A binder for this site on an ATP-grasp domain-containing protein from Bacteroidales faces a mixed chemical problem. Greasy leucine, isoleucine and methionine side chains lie among charged residues and loop backbone, so covering them means displacing water from polar groups that then need new partners.

Target sequence: MKQRITILMLGGGRRVSMAELLKESGKRLGAEVQVVGYELITKVPLASAGKVVQGLAWDDPRVEDDVVRVAQEQEADILIPYSNAAVEVAAKVKSRLPDTFSPVCDADTAAVFFDKLEAAKAFKAAGMPIPRTYSVLNAELPAIAKPRHGRFSRGIKVFTNMDDLMQLKNIKDYLIQAYIPNHKEYTVDCYVTQSGEVLCKVPRLRLEISGGESTRAVTCRLPELQKMAGDVIEAFKLRGLVNIQYLYDEDRDRYLLMEVNPRLASGVVCSIRAGAPIPDYIIGESLGIPLHACDDWCDNTLMTRYWKEVIFYNS

Starting 64-residue minibinder: SEEEYEKLNLEELIELLYLFQDIQQNPDFTPESRKELEEEFKEFRKFLIKWHERYLRRERRRRR

Predicted structure:
């Protein structure tokens, strides 16, 4: 008998491709997948692939109770967060939803990565290679200033002189690091079971970025970077859906850890279509079936993105 | 003054930089007081530039 699986997507309103991949995985596993979105507005692209329920803002003090309510009302089997705030909520409500699988690390683990300055301190303390980090007045130029709580690369500035840096408004709210002028950016898409087994680590080169999201990317078989990602997973006890961002310094021929995101990357479709069975891992772990590590995904799989519309008539 | 700034360590200089930025954004100051504070902040930044140049020279010598 086909099992019906309800997946509640927290903040994935534009992730139509991921919803379709989850449905395809359900068919492979003998399950019918239904997707439910949790969004501030319901007329979002995800509505073309599932039901969308109106939720609360992530900073609303009632949001944890509201997510629990919606998950129970919709009979959610799986809860997938698509933003850092959504990860925090999913992790915090996990014990209140014993019949709902959430492929996330615990809340305290996830919180390490939300403040870029605190994350950089944690990376350094764990012995991870990062760009040199400054306390402002000891900066060597050029330096890059990154908002501690920024997203989508917003508010990032590069400085070539100290007078301009010292005039950066609210400078205490920035992480100040060495600027690496000749670089490539990589993401490693990872899945880690709740017991700690790393099932995949898929590096991809970010070729084109728009609004902080990859619009062109290619999978790359990079054993050194895969090992480094494994070391990060172990050091921070990461679980579930993870993407780890690296800067490759071309001048010094080394990888520098930039960011850990305890959630899916927007570009994960590239890794999945390359053969990393991340949707099967999500659904399979929720069903308690045996899972197998995958390292035979296709190197040199190129993803490129385009625009597609979802139309709401009489709205 | 420059003499007073020379007595401060790195952490104290950073905290003073933050204080100047907080004051600069405070809407309660009169135009006269704001002008005086901005001139003082400009002099502080001139000091910090000299301090930073000395810091870089020391770091280059240490790395030799």
């Amino acid at each position: 008998m086909k099992q019906r699986i309800t997946i509640l997507m927290l903040g994935g309103g534009r992730r139509v491709s991921m919803a379709e991949l989850l449905k395809e995985s359900g068919k492979r596993l003998g399950a019918e997948v239904q997707v439910v979105g949790y969004e501030l507005i319901t007329k979002v692209p995800l509505a073309s692939a599932g039901k969308v329920v109106q939720g609360l803002a992530w900073d609303d003090p009632r949001v944890e109770d509201d997510v629990v309510r919606v998950a129970q009302e919709q009979e959610a089997d799986i809860l997938i967060p698509y933003s850092n705030a959504a990860v925090e909520v999913a992790a915090k409500v996990k014990s209140r939803l014993p019949d709902t699988f959430s492929p996330v690390c615990d809340a305290d683990t996830a919180a390490v990565f939300f403040d870029k300055l605190e994350a950089a301190k944690a990376f350094k303390a764990a012995g991870m290679p990062i760009p040199r980090t400054y306390s402002v007045l000891n900066a060597e130029l050029p330096a890059i200033a990154k908002p501690r709580h920024g997203r989508f690369s917003r508010g990032i500035k590069v400085f070539t002189n100290m007078d301009d840096l010292m005039q950066l408004k609210n400078i205490k709210d920035y992480l100040i690091q060495a600027y690496i002028p000749n670089h490539k950016e990589y993401t490693v898409d990872c899945y880690v079971t709740q017991s700690g087994e790393v099932l995949c680590k898929v590096p991809r080169l970010r070729l084109e970025i728009s609004g902080g999201e990859s619009t062109r990317a290619v999978t790359c078989r990079l054993p050194e970077l895969q090992k480094m990602a494994g070391d990060v997973i172990e050091a921070f006890k990461l679980r579930g859906l993870v993407n780890i961002q690296y800067l490759y310094d071309e001048d010094r021929d080394r990888y520098l850890l930039m960011e850990v995101n305890p959630r899916l990357a927007s570009g994960v479709v590239c890794s999945i279509r390359a053969g990393a069975p991340i949707p099967d891992y999500i659904i399979g772990e929720s069903l308690g079936i045996p899972l197998h590590a995958c390292d035979d995904w296709c190197d040199n799989t190129l993803m490129t993105r385009y625009w597609k519309e979802v139309i709401f008539y009489n709205s | 003054s420059e003499e007073e700034y020379e007595k401060l360590n790195l952490e104290e200089l950073i905290e003073l930089l933050y204080l100047f930025q907080d004051i600069q954004q405070n809407p309660d100051f009169t135009p006269e007081s704001r002008k005086e504070l901005e001139e003082e902040f400009k002099e502080f930044r001139k000091f910090l530039i000299k301090w930073h140049e000395r810091y870089l020279r020391r770091e280059r010598r240490r790395r030799r």

All structures and binding effects here are computed, and none comes from experiment. Each mutant is built on and compared with the template, the best design so far, and a change is kept only if it improves on that design. Residues with two-digit numbers belong to the binder, and those with three-digit numbers to the target.

## Position 56, phenylalanine

What does L56F do in helix 3?

Prediction: Computed binding goes down sharply. Leucine only grazes target A139 and E140, whereas phenylalanine presses against both and N138. The ring may be too bulky for this largely polar loop.

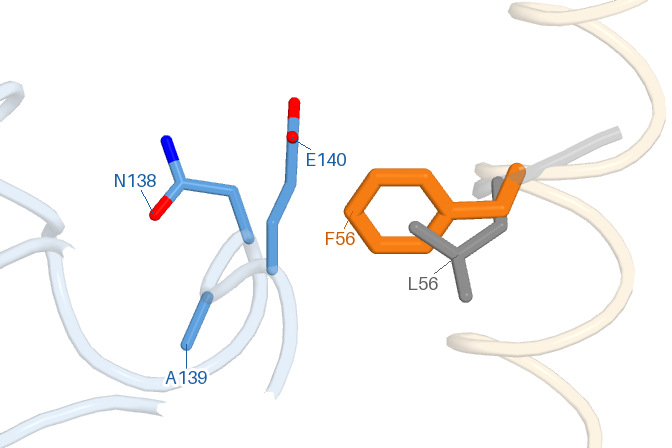
L56F beside target N138, A139 and E140, with the old side chain gray, the new one orange and target residues blue. The close-ups each come from a single predicted structure, whose polar contacts are dashed; the text counts only contacts that most of the models share.

## Position 63, tyrosine

How does R63Y, near the binder's end, fare?

Prediction: It is expected to destabilize the complex. Arginine forms a salt bridge with target E140 while lying near the like-charged R132. Tyrosine makes no lasting contact, suggesting that the attraction outweighs the repulsion.

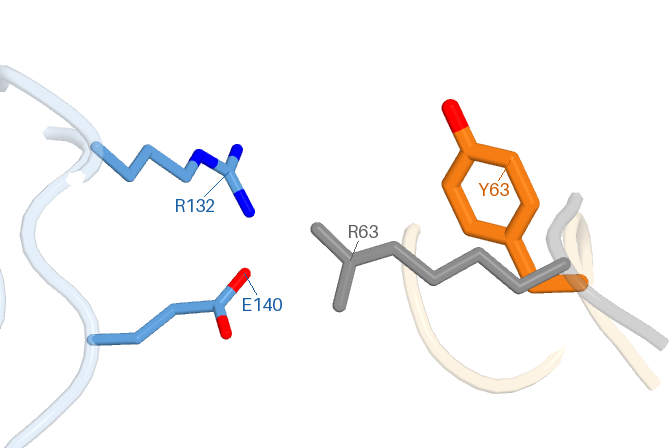
R63Y with target R132 and E140.

## Position 18, aspartate

What follows from Y18D in helix 2?

Prediction: Computed binding falls steeply. Tyrosine rests against target I171 and K172, which the short aspartate hardly reaches, and binder Q21 loses its hydrogen bond to the I171 backbone. The ring's broad surface probably matters more than placing a negative charge near the lysine.

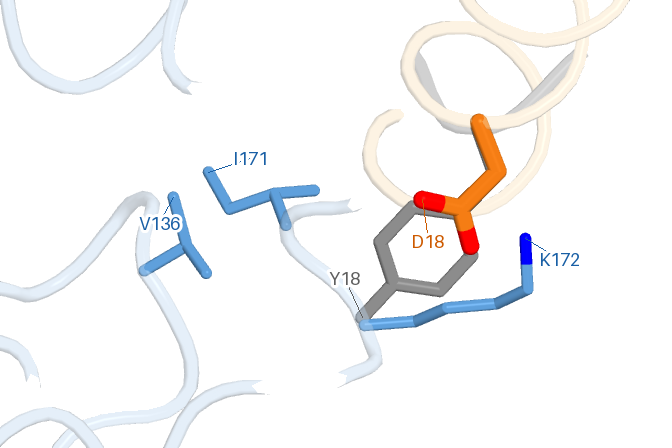
Y18D with target V136, I171 and K172.

## Position 48, phenylalanine

What happens with L48F in helix 3?

Prediction: Computed binding goes down. Leucine contacts target L137 and M166, and phenylalanine adds M162. Binder L10 and L17 gain contacts, but I49 loses M166 and W51 loses L137. The larger side chain may disturb its neighbors' fit.

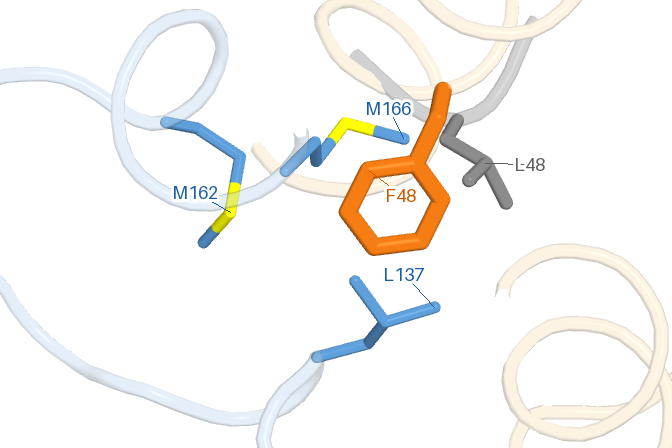
L48F with target L137, M162 and M166.

## Position 48, tyrosine

How does L48Y compare with the template?

Prediction: This change is expected to destabilize the complex. Tyrosine produces the same packing gains and losses as phenylalanine, plus a hydrogen bond to the target L137 backbone. That bond apparently cannot repay the cost of accommodating a ring.

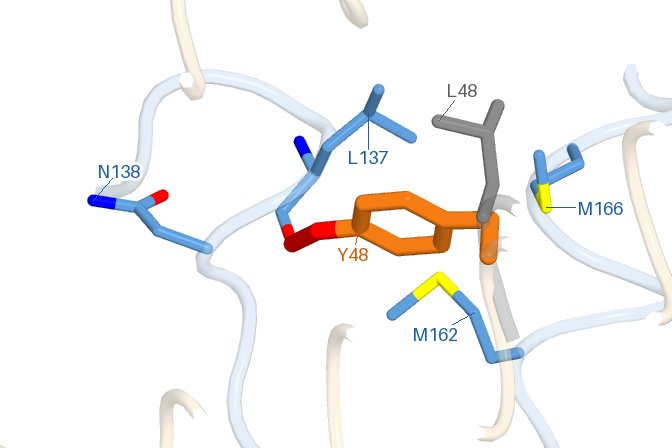
L48Y with target L137, N138, M162 and M166.

## Position 13, arginine

What is the effect of L13R in helix 2?

Prediction: Computed binding drops. Both side chains merely brush target L137, and binder L17 gains contact with M166, so the contacts do not explain the decline.

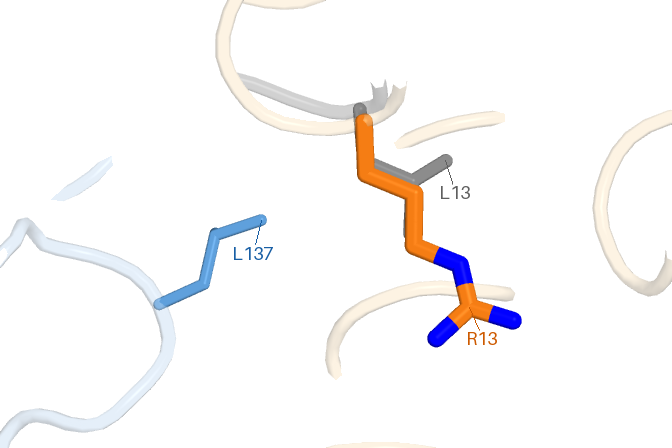
L13R with target L137.

## Position 17, histidine

One turn along, what does L17H do?

Prediction: It is predicted to destabilize the complex severely. Leucine lies lightly against target V136, L137, M166 and I171, while the histidine mutant cannot be placed on the target reliably. A polar ring may be ill suited to these nonpolar surroundings.

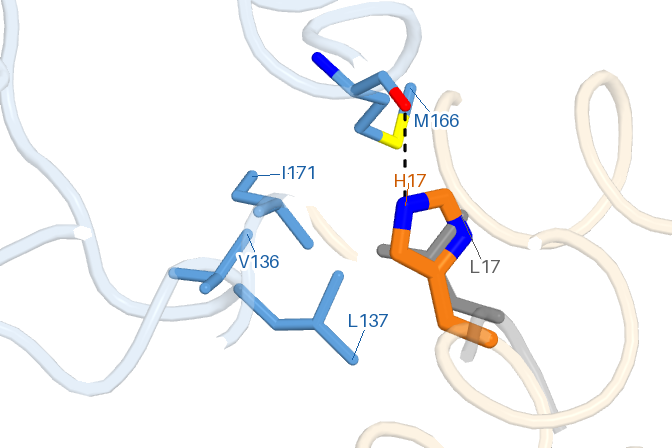
L17H with target V136, L137, M166 and I171.

## Position 49, methionine

How does the complex respond to I49M in helix 3?

Prediction: Computed binding is essentially unchanged, so I49 stays. Methionine keeps isoleucine's contacts with target D163 and M166 and also reaches M162. Its flexible chain seems to fit without offering a net advantage.

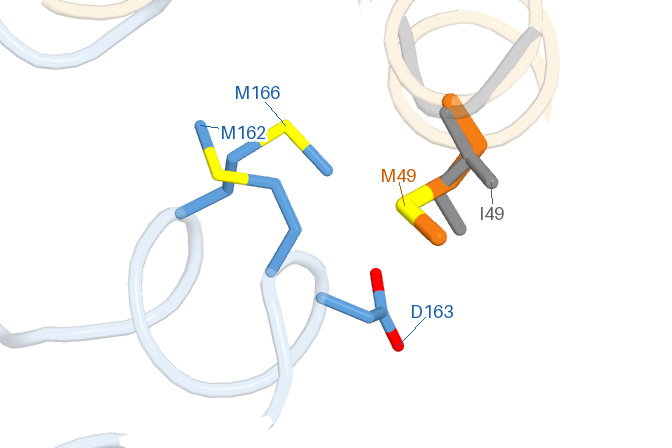
I49M with target M162, D163 and M166.

## Position 56, arginine

What comes of adding a charge with L56R?

Prediction: Computed binding goes down. Arginine leans on target E140 and forms a salt bridge with it, where leucine scarcely touches, and binder Q21 gains a hydrogen bond to the N170 backbone. These gains leave the result unexplained, though both larger replacements at 56 may crowd the loop.

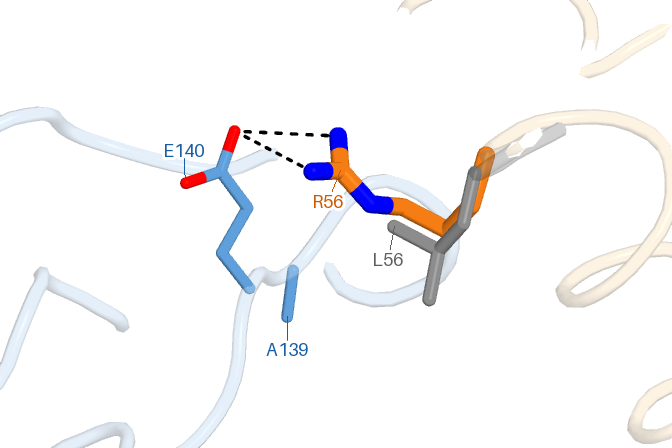
L56R with target A139 and E140.

## Position 49, phenylalanine

Where does I49F lead?

Prediction: The modelled complex is destabilized. Phenylalanine retains target M166 but loses D163. Binder R45 loses its D163 salt bridge and M166 contact, Q21 trades its backbone hydrogen bond from M166 to N170, and E59 approaches the like-charged E140. A rigid ring seems harder to accommodate here than methionine.

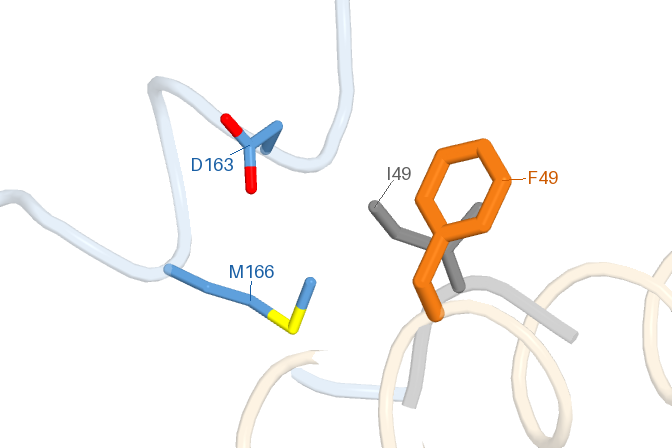
I49F with target D163 and M166.

## Position 48, glutamate

What does L48E do to the interface?

Prediction: Computed binding plunges. Leucine sits against target L137 and M166, but with glutamate no dependable bound arrangement emerges. Stripping water from a charge beside these greasy residues is probably costly.

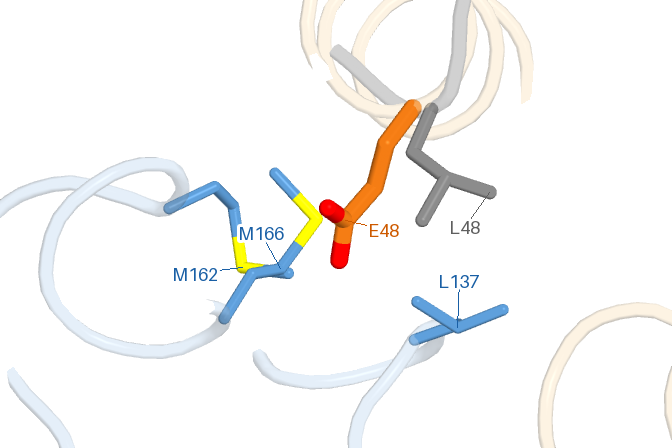
L48E laid onto the template's pose, with target L137, M162 and M166.

## Position 45, phenylalanine

How does R45F in helix 3 turn out?

Prediction: It is expected to destabilize the complex. Phenylalanine preserves contact with target M166 and Q167 but cannot form arginine's salt bridge to D163, a plausible cause of the decline. Meanwhile, binder I49 gains M162, and Q21 switches a backbone hydrogen bond from M166 to N170.

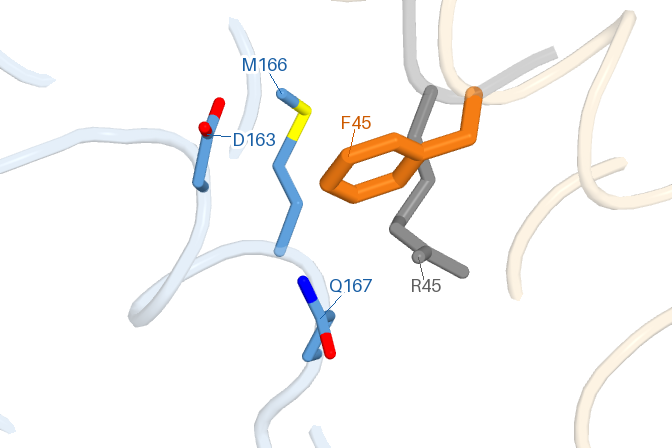
R45F with target D163, M166 and Q167.

## Position 48, glutamine

What about L48Q?

Prediction: Computed binding goes far down. Glutamine contacts target L137 and M166 just as leucine does, and binder L17 gains I171. The likely difficulty is burying an amide without hydrogen-bond partners, which suggests that even uncharged polarity is costly here.

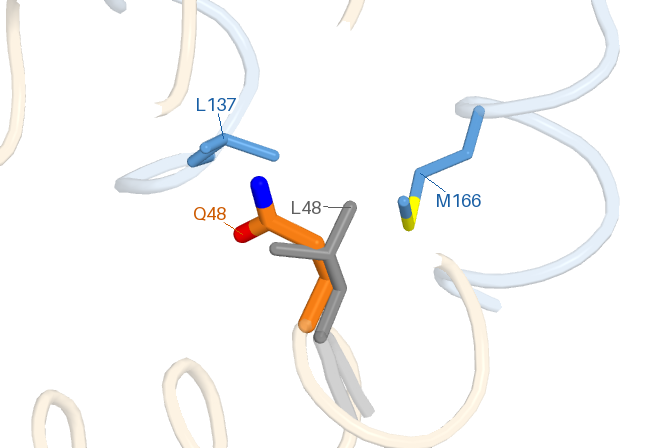
L48Q with target L137 and M166.

## Position 10, methionine

What happens with L10M in helix 2?

Prediction: The change is predicted to stabilize the complex, and this mutant becomes the template. Methionine keeps leucine's contact with target L137 and extends to N138. Its longer reach may account for the gain, which comes even though binder R45 loses its salt bridge to D163.

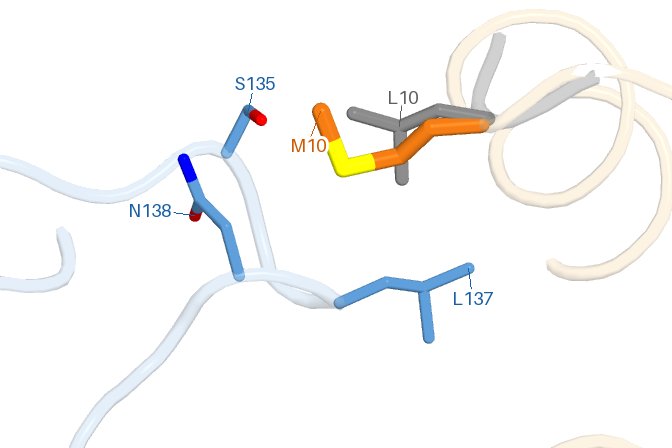
L10M with target S135, L137 and N138.

## Position 59, aspartate

How does E59D in helix 3 affect the L10M template?

Prediction: Computed binding holds about level, and E59 stays. Glutamate only skims target R132, whereas aspartate forms a salt bridge with it but also lies near the negative E140. Attraction and repulsion may cancel. Binder L17 gains M166 and the R45 bridge returns, without evident net benefit.

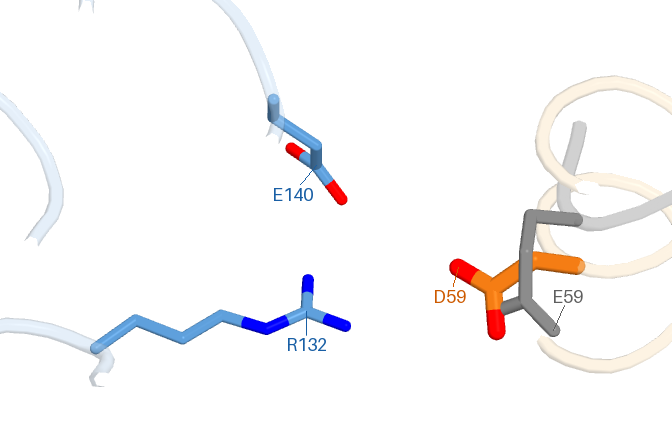
E59D with target R132 and E140.

## Position 48, glycine

What does L48G do on the same template?

Prediction: Computed binding goes up, and the change is kept. Glycine gives up most of leucine's contact with target L137 and M166, but binder L17 now settles against M166 and R45 regains its D163 salt bridge. Removing the side chain may let the helices seat better without burying a polar group. E59D gains those same two contacts with no improvement, so they are unlikely to be the whole explanation.

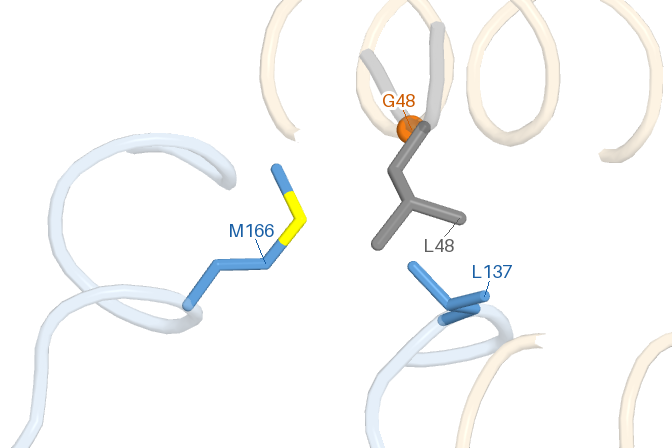
L48G with target L137 and M166.

## The resulting design

The best design is L10M+L48G, with computed binding far above that of the start.

Final sequence: SEEEYEKLNMEELIELLYLFQDIQQNPDFTPESRKELEEEFKEFRKFGIKWHERYLRRERRRRR

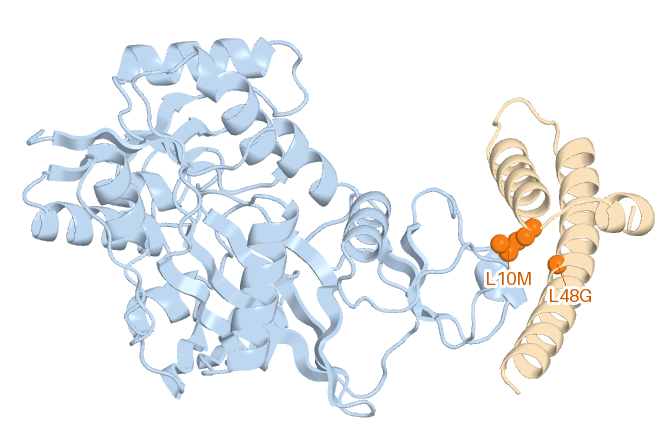
The whole final complex, with the target pale blue, the binder pale orange and the changes L10M+L48G as orange spheres.

## What does this target want from a binder?

The predictions favor nonpolar cover for target L137, M166 and I171. In the final design, binder M10, L13, I14 and W51 surround L137, L17 meets M166 and I171, and the Y18 ring lies against I171 and K172. Methionine is preferred to leucine at 10, and glycine is the best residue tried at 48.

Polar contacts complete the modelled interface. Arginines at 45 and 63 pair with target D163 and E140, and each outperforms its aromatic replacement. Binder Q21 and H52 hydrogen-bond to the target backbone, Q25 bonds to N170, D22 pairs with K172 and Y55 rests on N138, although no mutant tests these positions.

The predictions most strongly disfavor histidine at 17, aspartate at 18, glutamate or glutamine at 48 and phenylalanine at 56. They also count against aromatic rings at 48 or 49 and arginine at 13 or 56. Overall, they favor side chains that match the local polarity and leave room for their neighbors over those that simply add contacts.